# Fitting a helical minibinder to a DUF3108 domain-containing protein

The surface that the binder covers on its target, a DUF3108 domain-containing protein, is built mostly from β-strands and their connecting loops. Isoleucine, valine and aromatic side chains make much of it hydrophobic, with polar and charged residues alongside. The binder is a 78-residue protein with three helices and a short C-terminal tail.

Target sequence: MIRSLILIMFFLSLGSSSNLKNENLYFDIVHNKKVIGSLKATKIITNSKTYYQSSTTIETHIIKAIRVNYKYDVTFDDKMLETANVDITVNEIPHAKTHTQWSGKDYHVVRDEEDKEIVKDSIFYATIQLYFEEPKSVKKCFSEQDGSFNTIRALGNHSYKKVNSKGRENSYYYKMGTLTKAVIDGGLIKFKIIARKE

Starting binder sequence: SPGRRLTDRQFDALTAAIERLAREASRADGNVRVTDESLRAMARFVRRKSRQYARQLRRYGLEAVALYFVGAVLFDMQ

A model of the two together, with the target as the first chain:
């Protein structure tokens, strides 16, 4: 009896020291009612840091074989953005590579290893968080891809409109705090990001 | 290294190839919408990244670069 209690206490202690908040989300990318890609988003909370990652693959043959890959790696420390890395390729060709780093007093944004910008605003919400955290009372959203700020407006019924720096509007729909669907205006087409059950 | 930008000839060739491929995509998919404003926006984007596209043209050629640009614009998620 005593040995069993000791083993249970040790097991609980060991388990409580790792990965208490690890979340994986899966989405389909849909155009013309067809699944053309997938998105995996992950969130890991440890101590004061939150690590977000997303990986998207889209493959289509509208005019020729087109394969798009998005990779986001974003870290928050105590609710403020610390680092962000975005890597986008099309048919293995680099399209965009953006790095954002907190310096201690501001953010240094480097696009494509040569285009540099300083962002003096503190960043408390970025686009990767739309997958995990309903943007209640959020008005500004940092775009890790280009270093601009997007605006968010609540539409009611747990729905939100985000306007990017090009004026394009994306819509995000939540149910019980979980993103169920996004409607994306890509400029030439609209497509959807649909939460996959389980 | 010399941060060469697109020449005017290269810019014109690339944007013409992008327009051709974007309109081909629109003909193949009725839900792909090409407007004069969208074409102008794409041209402005190419100009902003002129050094990147000059490197890409040298490495991959005109057709491949135009195709990857159209693919990237079709599925811009921001």
């Amino acid at each position: 009896m005593i040995r069993s209690l000791i083993l249970i206490m040790f097991f609980l202690s060991l388990g409580s020291s790792s990965n208490l908040k690890n979340e994986n989300l899966y989405f389909d990318i849909v155009h013309n009612k067809k699944v053309i890609g997938s998105l995996k988003a992950t969130k890991i909370i440890t101590n004061s840091k939150t690590y977000y990652q997303s990986s998207t693959t889209i493959e289509t043959h509208i005019i020729k074989a087109i394969r798009v890959n998005y990779k986001y790696d974003v870290t928050f420390d105590d609710k403020m953005l610390e680092t962000a890395n975005v890597d986008i390729t099309v048919n293995e060709i680099p399209h965009a590579k953006t790095h954002t780093q907190w310096s201690g007093k501001d953010y240094h944004v480097v696009r494509d290893e040569e285009d540099k910008e300083i962002v003096k605003d503190s960043i408390f919400y970025a686009t990767i968080q739309l997958y995990f955290e309903e943007p209640k009372s959020v008005k500004k959203c940092f775009s890790e891809q280009d270093g601009s700020f997007n605006t968010i407006r609540a539409l009611g019924n747990h729905s939100y409109k985000k306007v990017n720096s090009k004026g394009r509007e994306n819509s995000y729909y939540y149910k019980m705090g979980t993103l169920t669907k996004a409607v994306i205006d890509g400029g030439l087409i609209k497509f959807k990001i649909i939460a996959r059950k389980e | 290294s010399p941060g060469r930008r697109l020449t005017d000839r290269q810019f014109d060739a690339l944007t013409a190839a992008i327009e051709r491929l974007a309109r081909e995509a629109s003909r193949a998919d009725g839900n792909v919408r090409v407007t004069d404003e969208s074409l102008r926006a794409m041209a402005r984007f190419v100009r902003r990244k002129s050094r990147q596209y000059a490197r890409q043209l040298r490495r991959y050629g005109l057709e491949a670069v135009a195709l990857y640009f159209v693919g990237a614009v079709l599925f811009d998620m921001q």

All structures and outcomes here are computed, and none comes from a measurement. Each step makes one or more substitutions in the working design, the best binder up to that point, and is judged against it.

## The first loop and the charged helix positions

Step 1, D29->Y/Q52->H, is predicted to be harmful and is set aside. In the binder's first loop, D29 hydrogen-bonds to target H31 and N32, whereas tyrosine simply rests against target H31, I62 and I189. On helix 2, Q52 bonds to the backbone of target H95, which histidine only grazes. Losing hydrogen bonds at both sites is a plausible cause, although the two substitutions cannot be weighed separately.

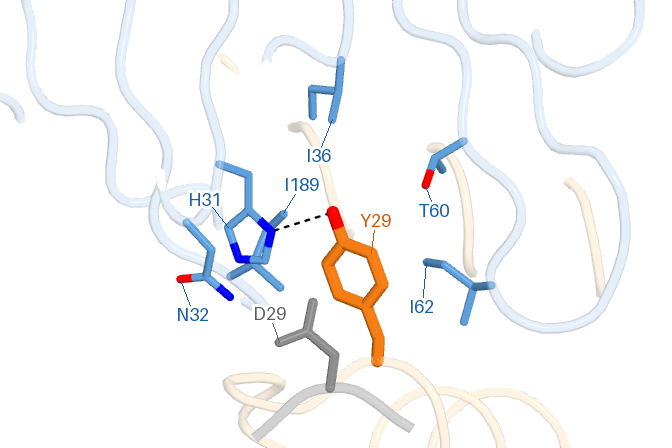
Binder D29->Y near target H31, N32, I62 and I189, with the old side chain in gray, the new one in orange and target residues in blue. The close-ups each come from a single predicted structure, whose polar contacts are dashed; the text goes by what most predictions agree on, which may be fewer bonds.

Step 2 makes E63->R on helix 3 and is predicted to be harmless. The glutamate has no stable partner at this stage, and the arginine brings a positive charge near target K64. Any repulsion seems to cost little, perhaps because both side chains are flexible. With nothing gained, E63 stays.

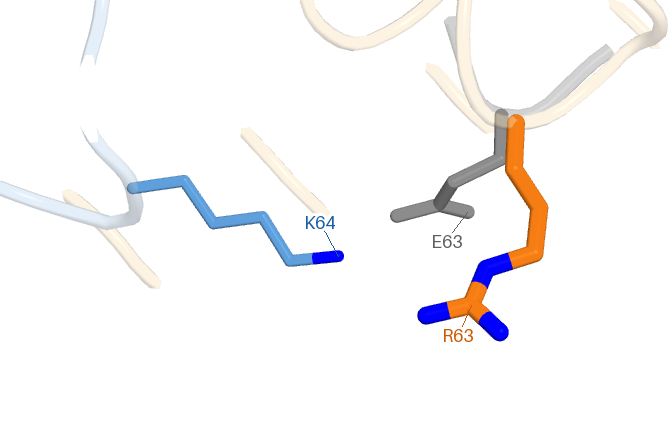
Binder E63->R beside target K64.

In step 3, R55->E on helix 2 comes out level in the prediction and is not kept. The salt bridge from R55 to target E114 disappears, and the glutamate finds no lasting contact. Binder R51, one helical turn away, forms a bridge to that same target residue, which may compensate.

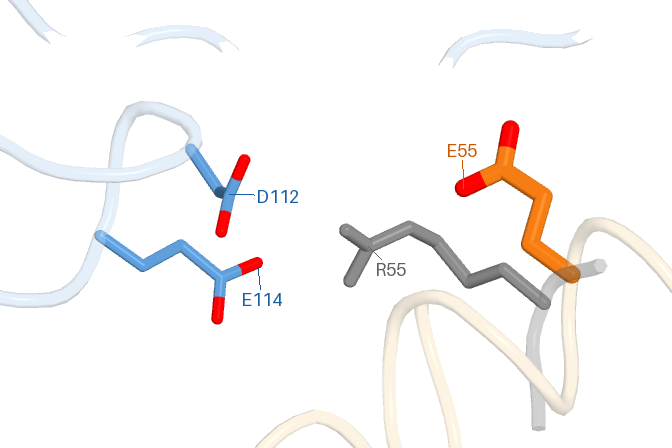
Binder R55->E with target D112 and E114.

Step 4, N31->D/Y60->H, brings no predicted change, so neither substitution is retained. In the loop, aspartate preserves the asparagine's hydrogen bond to target N32 and also touches target H31. On helix 2, histidine lies against target I93 as tyrosine does. Each replacement appears similar enough in shape to do the same job.

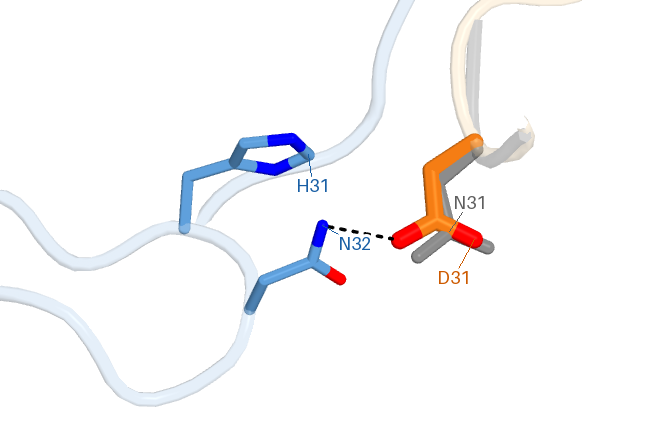
Binder N31->D with target H31 and N32.

## The strand surface and the binder's tail

Step 5 introduces F75->I at the end of helix 3 and is predicted to be tolerated. The phenylalanine sits among target I36, I58, T60, I189 and F191. Isoleucine contacts an overlapping set, target I58, V68, Y70 and F191, and keeps the backbone hydrogen bond to target Y70. This pocket therefore seems to accept a branched hydrophobe as well as a ring. The working design retains F75.

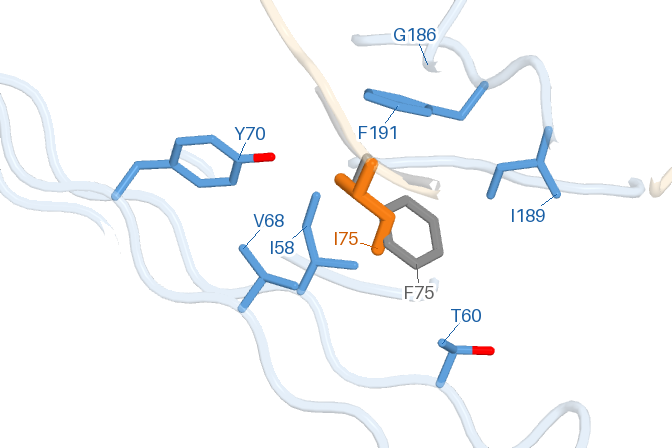
Binder F75->I among target I58, T60, V68, Y70, I189 and F191.

For step 6, K49->R on helix 2, the prediction is neutral, and lysine remains. K49 forms a salt bridge with target D112 and a hydrogen bond to the backbone of target H95. Arginine has the same charge but only brushes target D112, suggesting that the lysine's bonds contribute little net benefit.

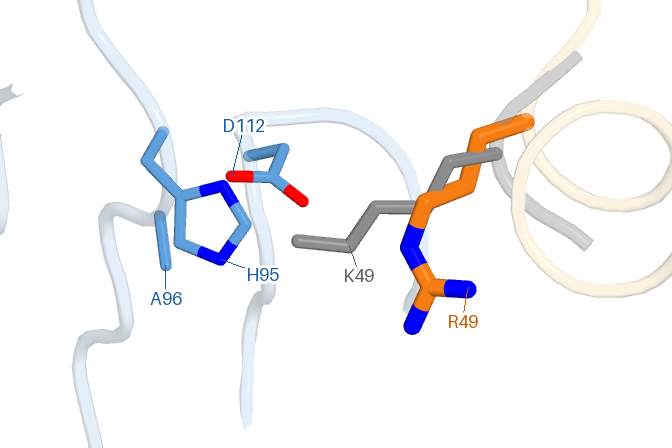
Binder K49->R near target H95, A96 and D112.

Step 7, N31->S/Q78->N, is predicted to bind more tightly and becomes the working design. Serine shifts the hydrogen bond at binder position 31 from target N32 to target H31. At the tip of the tail, the shorter amide gives up hydrogen bonds to target Y72 and T127 and gains one to target D146, while keeping its links to target S143, Q145 and N164. Either polar rearrangement could account for the gain.

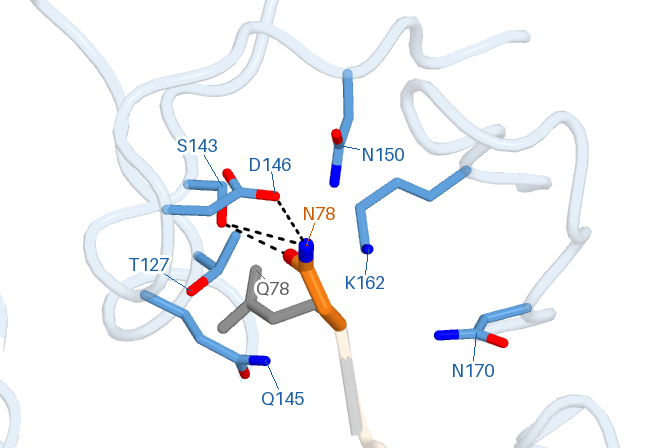
Binder Q78->N with target T127, S143, Q145 and D146.

Step 8 combines Y68->F/D76->Q and is predicted to be harmless. On helix 3, the ring without its hydroxyl still meets target V90 and I93, exchanging target N91 for P94 and H95. In the tail, the aspartate's hydrogen bond to target Q145 gives way to a glutamine contact with target G186. Neither the hydroxyl nor the charge looks essential here, but the pair is not adopted.

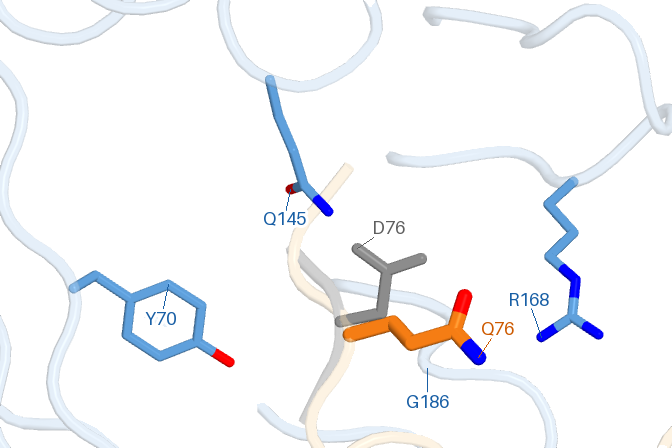
Binder D76->Q near target Q145, R168 and G186.

## The hydrophobic center and its polar rim

With F45->E on helix 2, step 9 yields a predicted gain, and E45 joins the working design. Phenylalanine leans on target H95, whereas glutamate forms a salt bridge with target K166. Because this substitution is made alone, the gain belongs to it. A reasonable inference is that an acid near this loop lysine suits the site better than an aromatic ring.

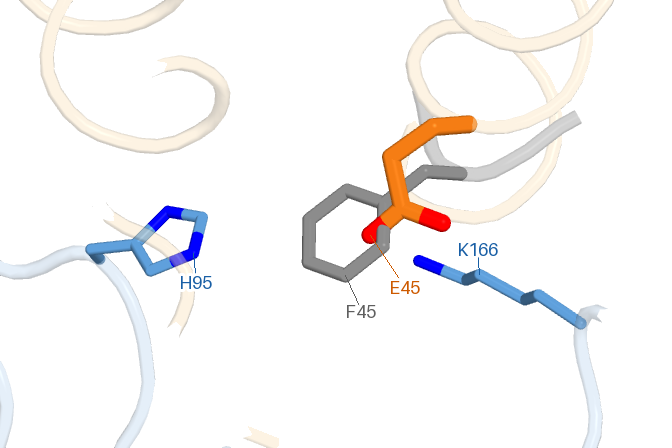
Binder F45->E with target H95 and K166.

Step 10, F75->Q, comes out behind in the prediction and is dropped. Glutamine keeps the backbone bond to target Y70, touches target I58 and V68, and adds a hydrogen bond to target T60. However, the ring's contacts with target I36, I189 and F191 vanish, as does the backbone pairing of binder R33 with target L188. Since isoleucine is tolerated here, the likely problem is a polar amide in a mostly nonpolar pocket, where a new hydrogen bond may not repay the cost of shedding water.

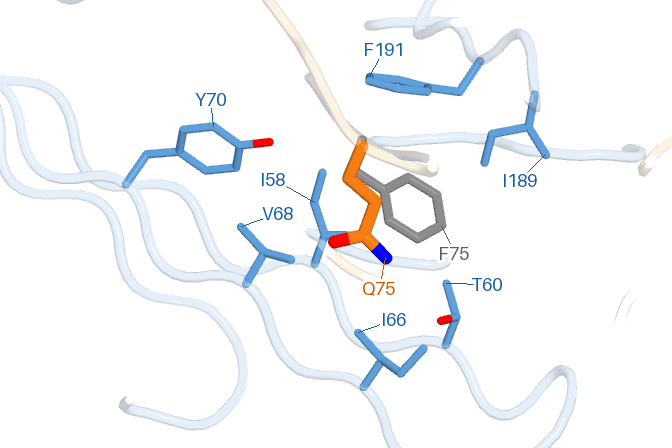
Binder F75->Q among target I58, T60, V68, Y70, I189 and F191.

In step 11, A25->F/E45->D leaves predicted binding about the same and is not carried forward. On helix 1, alanine touches target I63, and phenylalanine extends that contact to target I62 and I66. Binder L21 meanwhile loses its hold on target I63, which may offset the added surface. Aspartate maintains the salt bridge to target K166, suggesting that charge matters more than length at binder position 45.

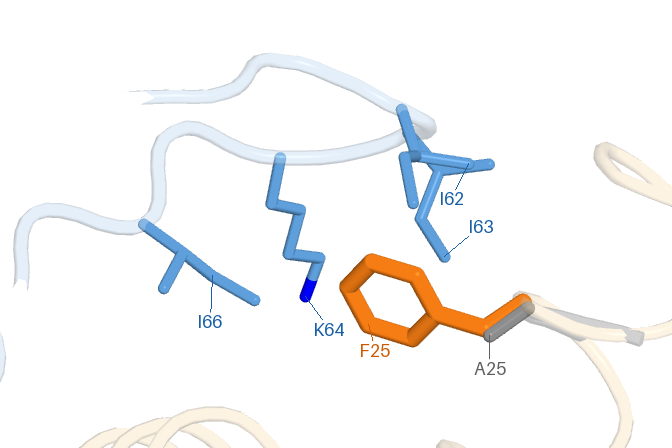
Binder A25->F beside target I62, I63, K64 and I66.

## The target's hydrophobic loops

Step 12, V32->A/R55->P, is predicted to be damaging, so the working design stands. Valine in the binder's first loop rests on target I189, while alanine scarcely reaches target L188 and I189. Proline removes the salt bridge to target E114 and, lacking a backbone NH, may strain helix 2. Step 3 loses that bridge without penalty, so reduced hydrophobic contact or helix strain is the more likely explanation.

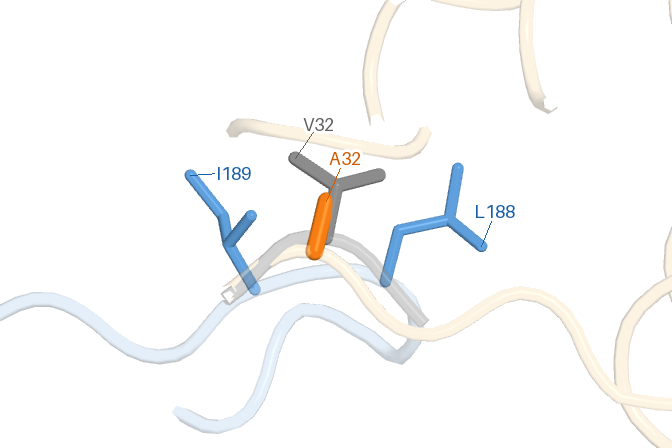
Binder V32->A with target L188 and I189.

Step 13 makes D29->L/L74->H, a large predicted loss, and is discarded. Leucine replaces the aspartate's polar grip with contacts to target H31, I62 and I189, although its backbone bonds to target N32. On helix 3, L74 lies against target L188 and I189. Histidine loses the latter, instead touching target G187 and L188 and pairing its backbone with target G186. Binder R33 and M42 also lose their contacts with target L188. A polar ring may unsettle this hydrophobic loop, but D29 is also replaced in the unfavorable step 1, so both substitutions remain suspect.

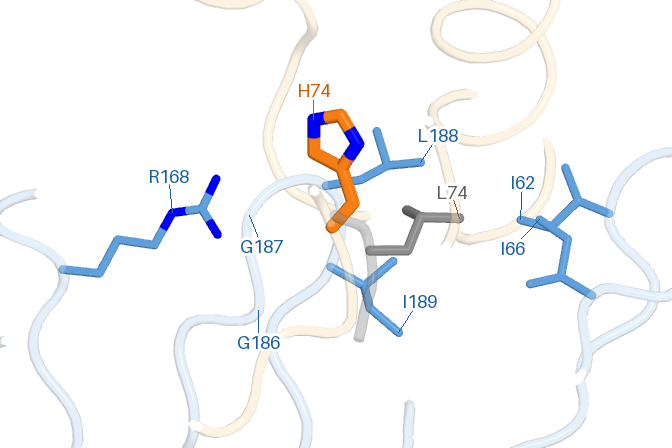
Binder L74->H near target G186, G187, L188 and I189.

## Helix 3 and the flanking contacts

Step 14, Y68->K/N78->Q, is predicted to be advantageous, and both substitutions enter the working design. Lysine keeps the tyrosine's contacts with target V90 and I93, presumably through its hydrocarbon stem, while touching target H95 and hydrogen-bonding to the backbone of target P94. The restored glutamine retains the bonds to target S143, D146 and N164 and adds a backbone bond to target N170. Neither substitution can claim the gain alone. The bridge from binder E45 to target K166 disappears, so it is apparently dispensable in this setting.

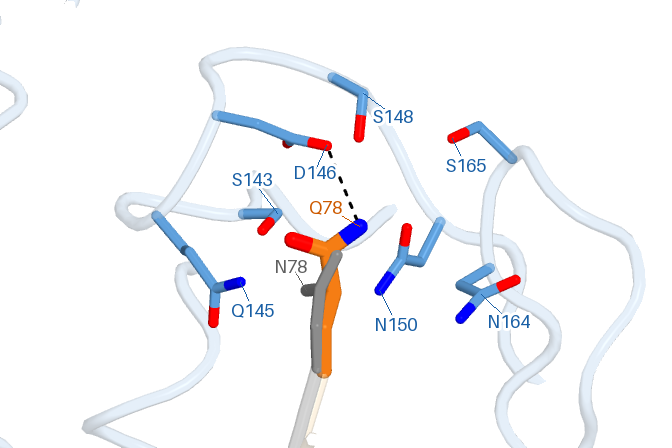
Binder N78->Q with target S143, Q145, D146 and N164.

In step 15, R51->N/R55->Y comes out neither ahead nor behind in the prediction. R51 has no persistent partner beforehand, and asparagine only skims target E114. Tyrosine gives up the R55 salt bridge to that residue without making a steady contact. Both arginines stay, though this edge of helix 2 seems to need neither.

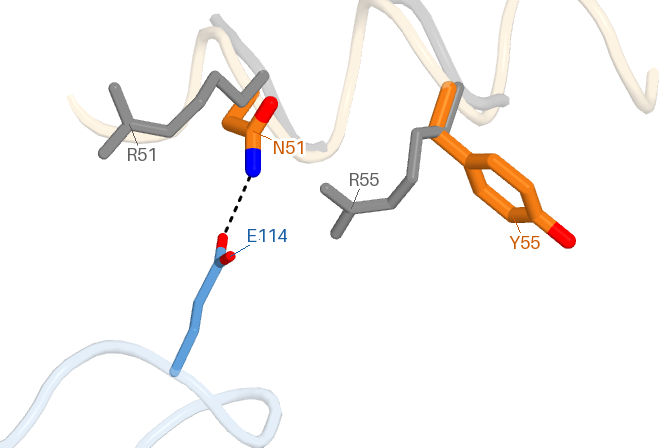
Binder R51->N/R55->Y near target E114.

Step 16, E24->I/V73->H, is predicted to be tolerated, without a gain that would change the working design. On helix 1, glutamate and isoleucine alike make only glancing contact with target I63. On helix 3, histidine keeps the valine's contact with target L188 and adds a backbone hydrogen bond to it. The tail gains some polar links and loses another, and the contacts do not explain why the net effect is neutral.

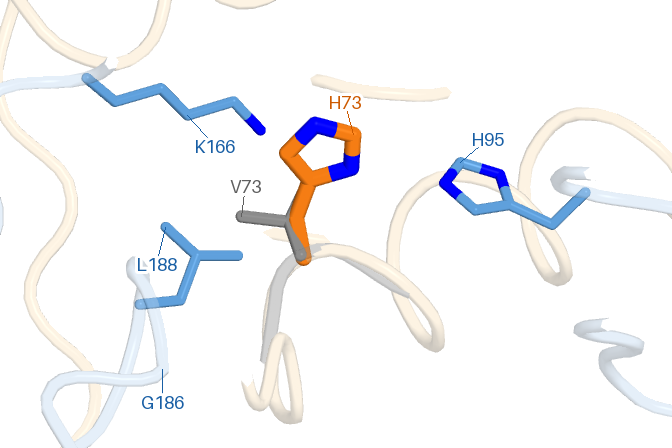
Binder V73->H with target H95, K166, G186 and L188.

## The interface as a whole

The best design is the one from step 14. It differs from the start by N31->S/F45->E/Y68->K, comes out far ahead of it in the prediction, and has a confidently modelled interface.

Final binder sequence: SPGRRLTDRQFDALTAAIERLAREASRADGSVRVTDESLRAMAREVRRKSRQYARQLRRYGLEAVALKFVGAVLFDMQ

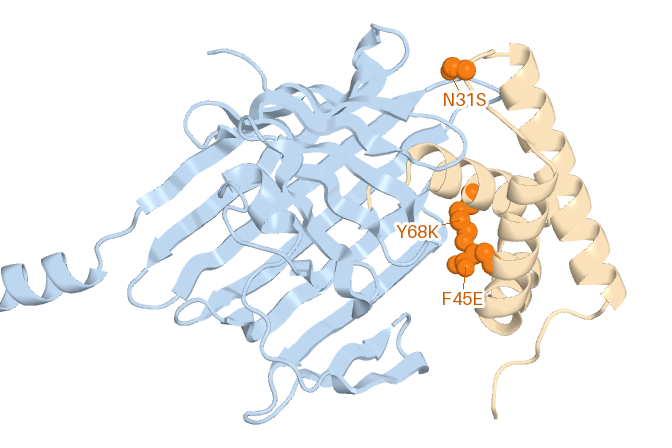
The final complex, with the target in pale blue, the binder in pale orange and the side chains that differ from the start as orange spheres.

The predictions favor a hydrophobic center. Binder position 75 suits phenylalanine or isoleucine against target I58 and F191, supported by binder M77. Binder V32 and L74 cover the loop bearing target L188 and I189, while binder L21, A25 and L67 gather around target I63.

Around that center, they favor well-placed polar groups: aspartate at binder position 29 for target H31 and N32, an acid at binder position 45 near target K166, and an amide at binder position 78 near target S143 and D146. Binder S31 and K68 belong to the best combination, though neither is tested alone. The salt bridges from helix 2 to target D112 and E114 appear to matter less.

The clearest thing to avoid is a polar side chain such as glutamine at binder position 75. On the evidence of paired substitutions, the predictions also argue against replacing the binder's D29 with a bulky hydrophobe, making L74 polar, shrinking V32 or placing proline within helix 2.